The target is a DUF6308 family protein from Brachybacterium.

Target sequence: MGVHTKIHLLPADETYSRRYWAVAVRAALASAATRRSTIPVKIPEKFEAFRQMVLDPANEALFVSYLKEYSAGGRYTGAYFDELTTRTGSDPNRVDIADLMSLSLLQVRLNLDAIEYFLNDSTLDELEKHLSAETDRDLADLTADEAVELERGRLNDAWKLIRKAKRVGRTRTAKLLARKRPRLIPIWDRVVKDVLGLRSTKGYWKIFHAALTADECSLDKRLGELATAADVAERYSRLRVLDILAWMHGK

Starting minibinder: MTREEFLRLARRQLREIKRIGRRNGGLNTPEVRALLAALSQIVQAFPGVSDDEQFEELTERVLRE

Structure prediction before any mutation:
Amino acid sequence: MGVHTKIHLLPADETYSRRYWAVAVRAALASAATRRSTIPVKIPEKFEAFRQMVLDPANEALFVSYLKEYSAGGRYTGAYFDELTTRTGSDPNRVDIADLMSLSLLQVRLNLDAIEYFLNDSTLDELEKHLSAETDRDLADLTADEAVELERGRLNDAWKLIRKAKRVGRTRTAKLLARKRPRLIPIWDRVVKDVLGLRSTKGYWKIFHAALTADECSLDKRLGELATAADVAERYSRLRVLDILAWMHGK
Amino acid sequence: MTREEFLRLARRQLREIKRIGRRNGGLNTPEVRALLAALSQIVQAFPGVSDDEQFEELTERVLRE
């Protein structure tokens, strides 16, 4: 109905009609391709349950207290994971020793072979090529198609390159990549994955996107509100806030 | 990276560890211990740095405080 009406409004010039048809066909194919390329992402039941818990106003004091307690540090060494950097700032496209050290604040360590791998300039140069192709931005700002493509793009290439380090599995890889893309790439942690009902890292970036953007980005907006109430909005990305809330809940 | 670049970055990280320690009640805290252990491993992985006298002196200052 709408497409037929739009075609009807164009001039009757025969040459113009063929040009209109070419434009209309391309628009229809682009619209159809957009619809076909987007497959609904299933949010795990436990993730949805936790999402509803975070959205519930009755739990605001609890979640604000999680953020305040975690961000105070001490028992929660991860409080400083996000801010460990030099005074001149870190290069968002180049892994450096601050990034490697920050993993210890999330209670994981690299062995000596992995550290040597990440001190190798050719490794860092190749990793930089992958990282520079996708700048940091809030995961919830991506479209569903962009979230799916993220897992097939240069950040997946970066993931694979990081995984080549000896004894560096999905936990260390996700934490290191989240260090460089804190707004875009969720941390992977045993406690958090159990709270959210995630069984593997396969497809987990788009699962987080689906949970954050459901119902007009209600979760993403709520995470920002909680961060503001806890006075940590300048300190932690919204993805990191979700990570902290889940971890504090399931610890 | 060059040895000189590595030493500059490592010393900068020691200063960051000290800043964190001062904020959280000193250098004998869990986050400072974790960061120092991690830095020690990184220095061990880069030949010739662990015996740098200036780096050793800075490390001792961080640990002493």

Every structure and binding outcome here comes from computation, not from experiment.

Our first candidate makes two mutations in the binder's second helix, Ala34 to Gly and Ala45 to Arg. Ala34 rests on target Ser104, with a backbone hydrogen bond to it, and Ala45 lies against target Ile115. The result is a large predicted loss, with no reliable placement of the binder. Glycine may loosen the helix, or arginine may sit badly on a nonpolar patch. The starting design remains our parent sequence.

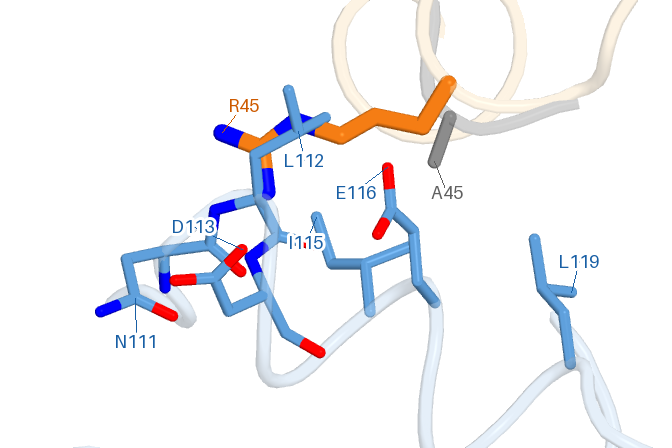
Ala45 to Arg, overlaid on the parent's pose near target Ile115 and Leu119, with the old side chain gray, the new one orange and target residues blue. In every panel, a dashed line is a polar contact in that particular model; the description keeps to bonds found in a majority of the models.

Next, Pro47 to Phe, at a second-helix position with no consistent target contact. This is predicted to improve binding greatly. The phenylalanine makes no steady contact either, but the binder shifts, bringing its Met1 onto target Leu119 and its Ala34 onto target Thr77 and Tyr80. Removing a proline may let the helix settle differently. This becomes the parent sequence.

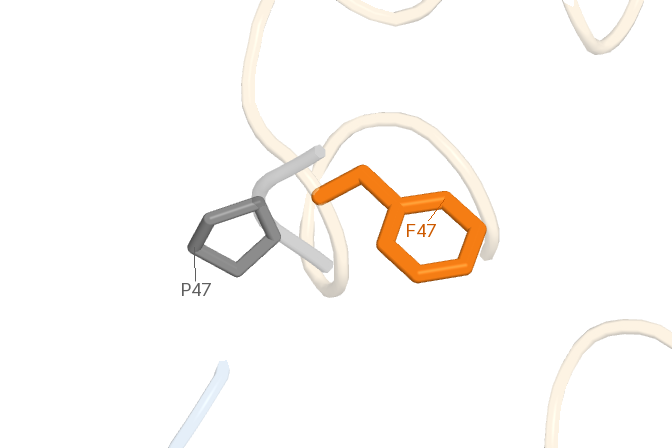
Pro47 to Phe, with the old binder overlaid on the new pose and no target residue close enough to show.

Now take Glu16 to Arg and Ile20 to Gln in the first helix, with Glu31 to Gln in the second. Glu16 grazes target Arg87 and Thr88, Ile20 leans on that same arginine, and Glu31 rests on target Tyr80. This candidate is a better predicted binder. Arg16 hydrogen-bonds to the target backbone at Leu84, Thr85 and Thr88 and to the side chains of Thr88 and Ser90, and forms a salt bridge with target Asp96. Gln20 hydrogen-bonds to target Glu83, while Gln31 stays on Tyr80. A long, positive hydrogen-bond donor seems well suited to this oxygen-rich loop, though the three mutations arrive together. We carry them all forward.

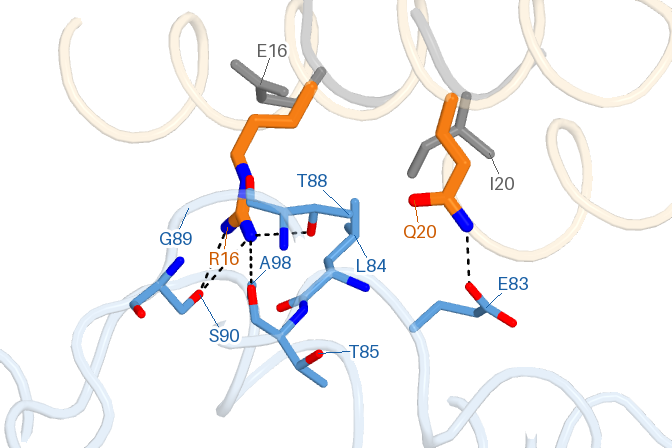
Glu16 to Arg and Ile20 to Gln beside target Glu83, Leu84, Thr85, Thr88 and Ser90.

What about Arg16 to Gln alone, replacing the side chain bonded to that loop and to target Asp96? It is expected to hurt. Glutamine hydrogen-bonds to target Thr85 and touches Thr86, but the wider network disappears. Being shorter and neutral, it probably cannot span the same acceptors, so Arg16 stays.

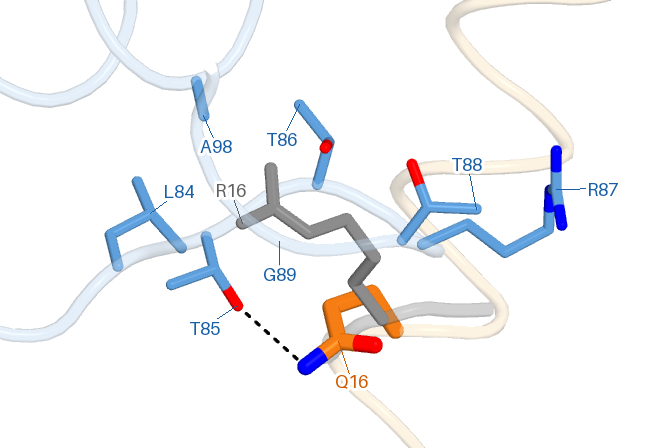
Arg16 to Gln beside target Leu84, Thr85, Thr86 and Thr88.

We turn to Phe6 to His in the first helix, where the phenyl ring sits against target Ile97 and Leu119. This mutation is predicted to destabilize the complex severely, and no dependable pose emerges. Histidine is also aromatic, but its polar nitrogens would find no partners on those hydrocarbon side chains, which may explain the loss. We keep Phe6.

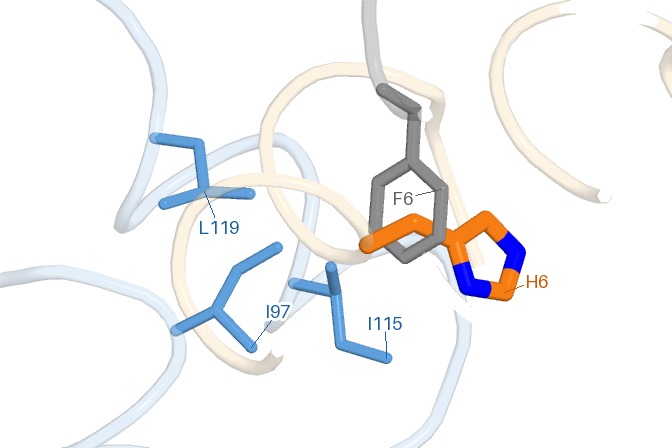
Phe6 to His, overlaid on the parent's pose near target Ile97, Ile115 and Leu119.

Here Arg16 to Gln is paired with Asp51 to Asn. The arginine engages the target loop, whereas Asp51, in the third helix, has no regular target partner. We get a poorer predicted binder. Gln16 again reaches only target Thr85 and Thr86, and Asn51 stays off the interface. The missing arginine network is the likely cause, and we keep neither mutation.

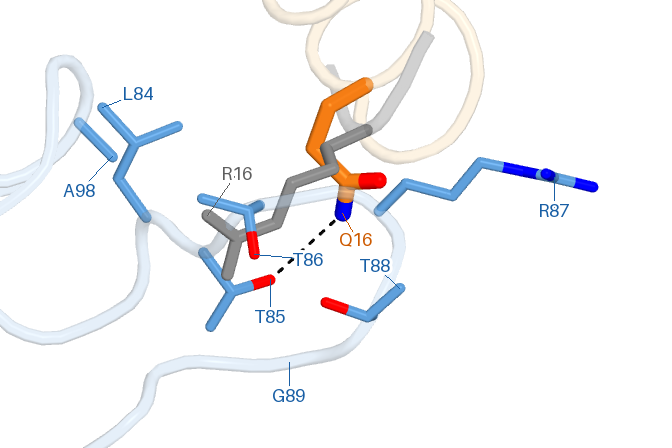
Arg16 to Gln, in the candidate also carrying Asn51, near target Thr85, Thr86 and Thr88.

Consider Met1 to Ile, at the binder's amino terminus against target Leu119, and Leu9 to Met, in the first helix against target Ile97. Predicted binding is essentially unchanged. Both replacements keep those partners, suggesting some freedom among nonpolar side chains here. Binder Arg16 also loses its salt bridge, so that bond may not be indispensable by itself. The parent sequence stands.

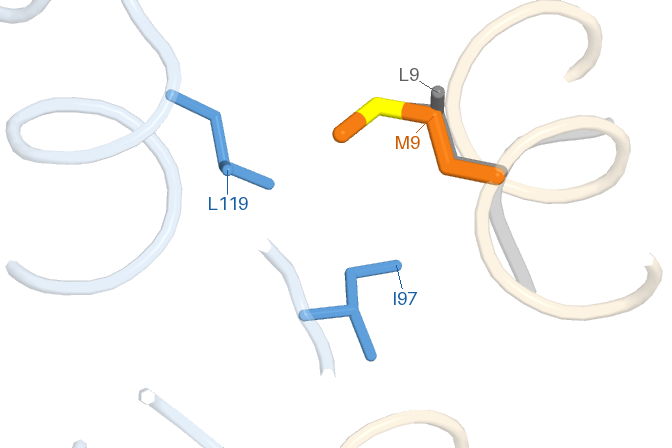
Leu9 to Met near target Ile97 and Leu119.

The next candidate has Gln13 to Phe and Leu35 to Tyr. Gln13, in the first helix, contacts target Ile97 and Ala98. Leu35, in the second, only skims target Tyr80, Glu83, Leu84, Met101 and Leu105. The pair is predicted to impair binding sharply. Phe13 adds contacts with target Leu84 and Met101, and Tyr35 presses on Tyr80, Leu84 and Leu105. Meanwhile, binder Arg16 loses its hold on Leu84, and Gln20 its bond to Glu83. Perhaps the added bulk displaces these polar contacts. We discard both.

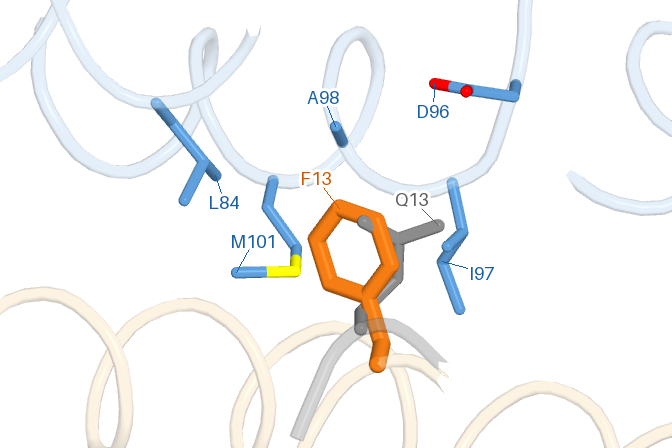
Gln13 to Phe among target Leu84, Ile97, Ala98 and Met101.

Now Arg16 to Ala, at the loop-binding position, comes with Ile42 to Met, where the second helix meets target Leu100 and Met101. This is a predicted loss. Met42 extends to target Ile97 and Ile115 as well, but Ala16 merely brushes target Thr85. Losing the arginine could account for the result, so the methionine's own effect is unclear. Neither is retained.

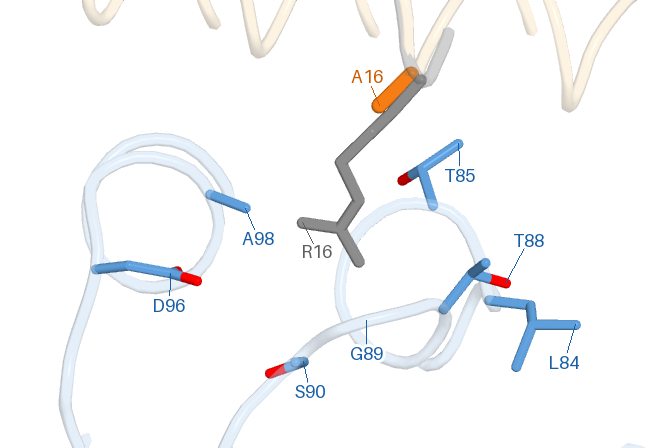
Arg16 to Ala near target Thr85, Thr88, Ser90 and Asp96.

Then we have Ile17 to Met and Ala38 to Arg. Ile17, in the first helix, lightly touches target Leu84 and Met101, while Ala38, in the second, sits against target Met101 and Leu105. The combination is expected to hurt badly, and the binder finds no convincing position. A long, charged side chain in alanine's nonpolar niche is the likelier culprit, although it isn't tested alone. The parent sequence is unchanged.

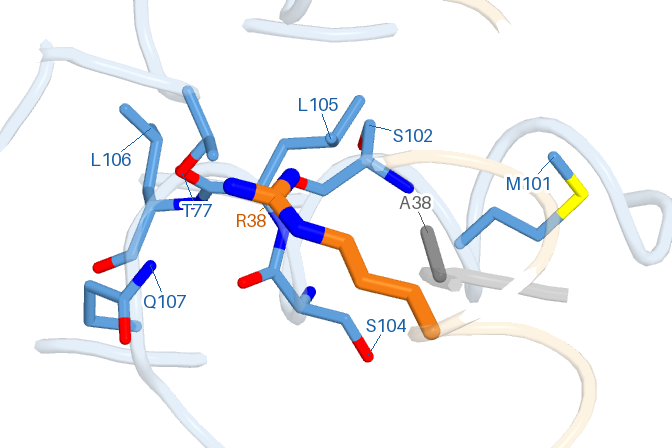
Ala38 to Arg, overlaid on the parent's pose near target Met101, Ser104 and Leu105.

Let's look at Leu7 to Phe in the first helix and Glu56 to Arg in the third. Neither original residue contacts the target consistently. Together, these mutations are predicted to stabilize the complex. The new side chains also stay off the interface, although binder Phe46 gains a contact with target Ile115. The contacts offer no clear explanation. Both mutations enter the parent sequence.

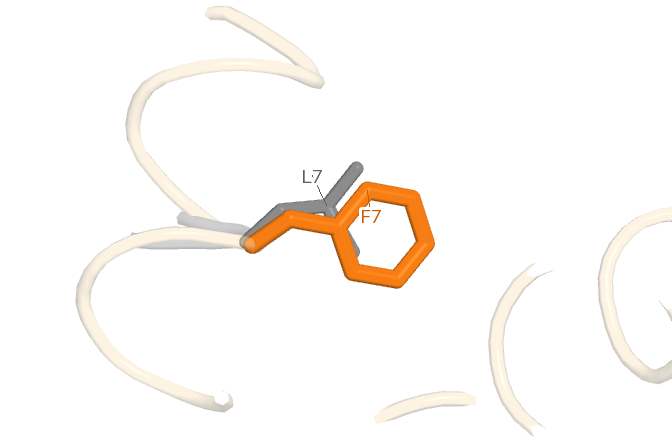
Leu7 to Phe, with no target residue near enough to draw.

In the second helix, we now see Gln31 to Glu and Phe47 to Leu. Gln31 rests on target Tyr80, and Phe47 has no stable partner. The prediction hardly moves. Glu31 keeps the tyrosine contact despite approaching the like charge of target Glu83, and Leu47 remains unengaged. This suggests that the earlier gain at position 47 owed more to removing proline than to adding a ring. We stay with the parent sequence.

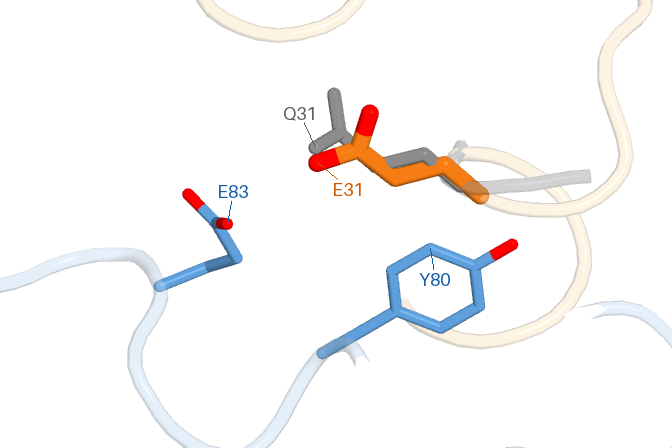
Gln31 to Glu beside target Tyr80 and Glu83.

Leu35 to Pro changes only the leucine that skims the target surface around Leu84 and Met101. It gives a far poorer predicted binder. Proline contacts target Leu84, but binder Arg16 loses that residue, and binder Leu9 leaves target Ile97. Lacking a backbone amide hydrogen, proline may distort the second helix and disturb contacts well beyond its own. Leu35 stays.

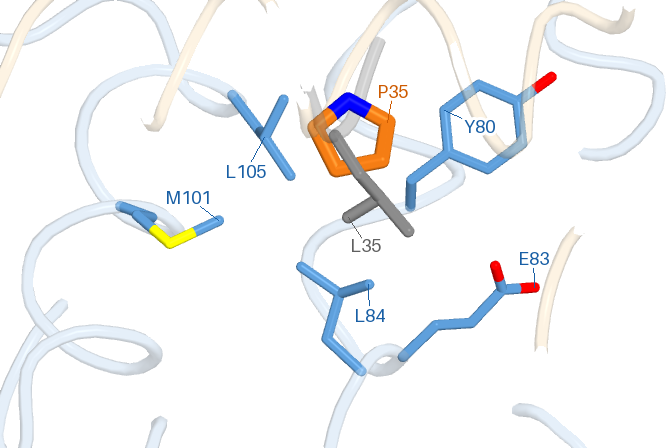
Leu35 to Pro among target Tyr80, Leu84, Met101 and Leu105.

Earlier in that helix come Pro30 to Leu and Ala34 to Leu. Pro30 grazes target Gly74 and Tyr80, and Ala34 lies against the same tyrosine. The predicted loss is large, with no trustworthy pose. Leucine may be too big at position 34, or proline may be useful near the start of a helix, where it is readily accommodated. We can't separate these possibilities, and we keep neither mutation.

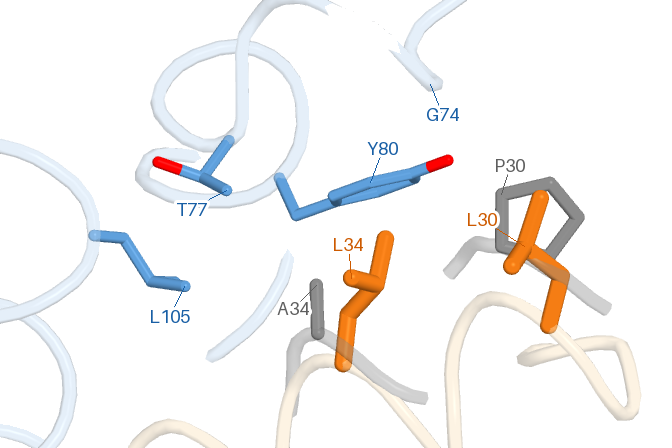
Ala34 to Leu and Pro30 to Leu near target Gly74, Thr77 and Tyr80.

This candidate combines Arg16 to Tyr, Gln20 to Arg and Phe46 to Pro. The original residues engage, respectively, the target loop, target Glu83, and a patch formed by target Leu112, Ile115 and Glu116. Binding is predicted to be greatly impaired, and the binder cannot be placed with confidence. The arginine network is presumably lost, while a helix-breaking proline replaces a packing ring. The blame could be shared, and all three are dropped.

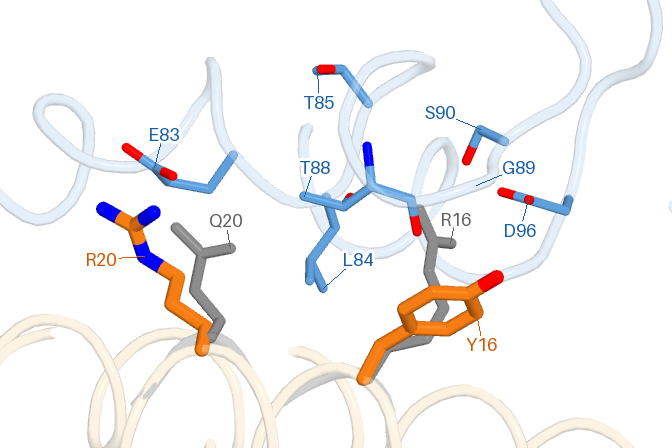
Arg16 to Tyr and Gln20 to Arg, overlaid on the parent's pose near target Glu83, Thr88 and Asp96.

Take Arg16 to Met and Phe46 to Tyr, again at the target loop and the Ile115 patch. These are expected to hurt. Tyr46 preserves the ring's contacts, but Met16 scarcely reaches target Thr85, and binder Gln20 loses its bond to target Glu83. Methionine has length but no donor group, so the loop probably needs more than reach. The parent sequence holds.

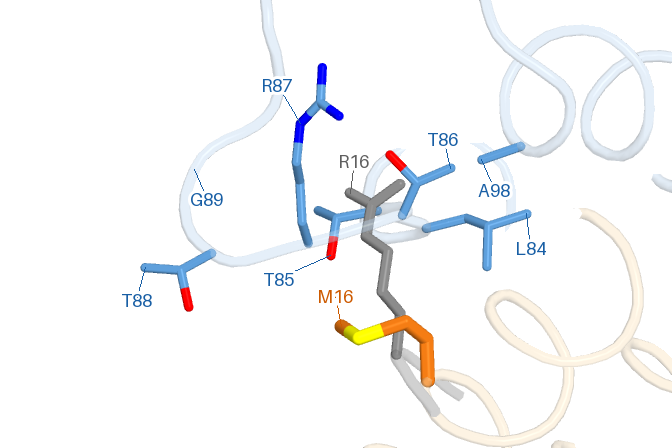
Arg16 to Met beside target Leu84, Thr85 and Thr88.

Now consider Leu35 to Phe and Ala38 to Gly, a helical turn apart, both facing target Met101 and Leu105. They are predicted to destabilize the complex greatly. The binder adopts a different pose, with Phe35 on target Ile97 and Ile115, and Gly38 only just reaching Ile97. Extra bulk beside a flexible glycine may spoil the original fit. Neither is kept.

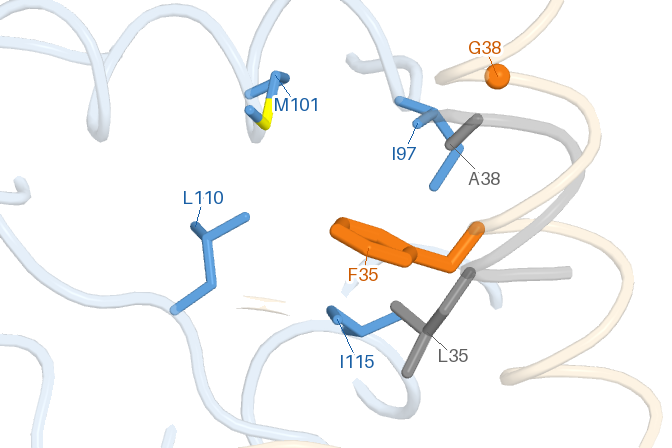
Leu35 to Phe and Ala38 to Gly, with the old binder overlaid on the new pose near target Ile97, Met101 and Ile115.

The best design therefore carries Phe7, Arg16, Gln20, Gln31, Phe47 and Arg56. It is a far better predicted binder than the starting design, with a confidently modelled interface.

Final sequence: MTREEFFRLARRQLRRIKRQGRRNGGLNTPQVRALLAALSQIVQAFFGVSDDEQFRELTERVLRE

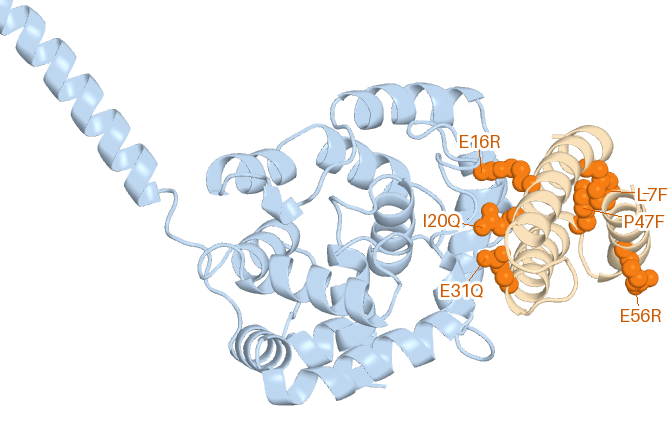
The final complex, with the target pale blue, the binder pale orange and the mutated side chains as orange spheres.

So what does this target want? The predictions favor arginine at binder position 16, donating hydrogen bonds to the target loop from Leu84 to Ser90 near Asp96, and the best design places Gln20 beside it to meet target Glu83. They favor nonpolar packing on the target's helices: binder Phe6 and Leu9 on Ile97, Leu39 and Ile42 on Met101, and an aromatic ring at position 46 on Ile115.

They also favor keeping binder Ala34, Leu35 and Ala38, with Gln13 nearby, though most evidence there comes from paired mutations. Binder positions 1, 9 and 31 appear tolerant of similar side chains. What they disfavor is a polar ring at position 6, proline at 35 or 47, and, more tentatively, glycine, added bulk or buried charge along the second helix's contact face.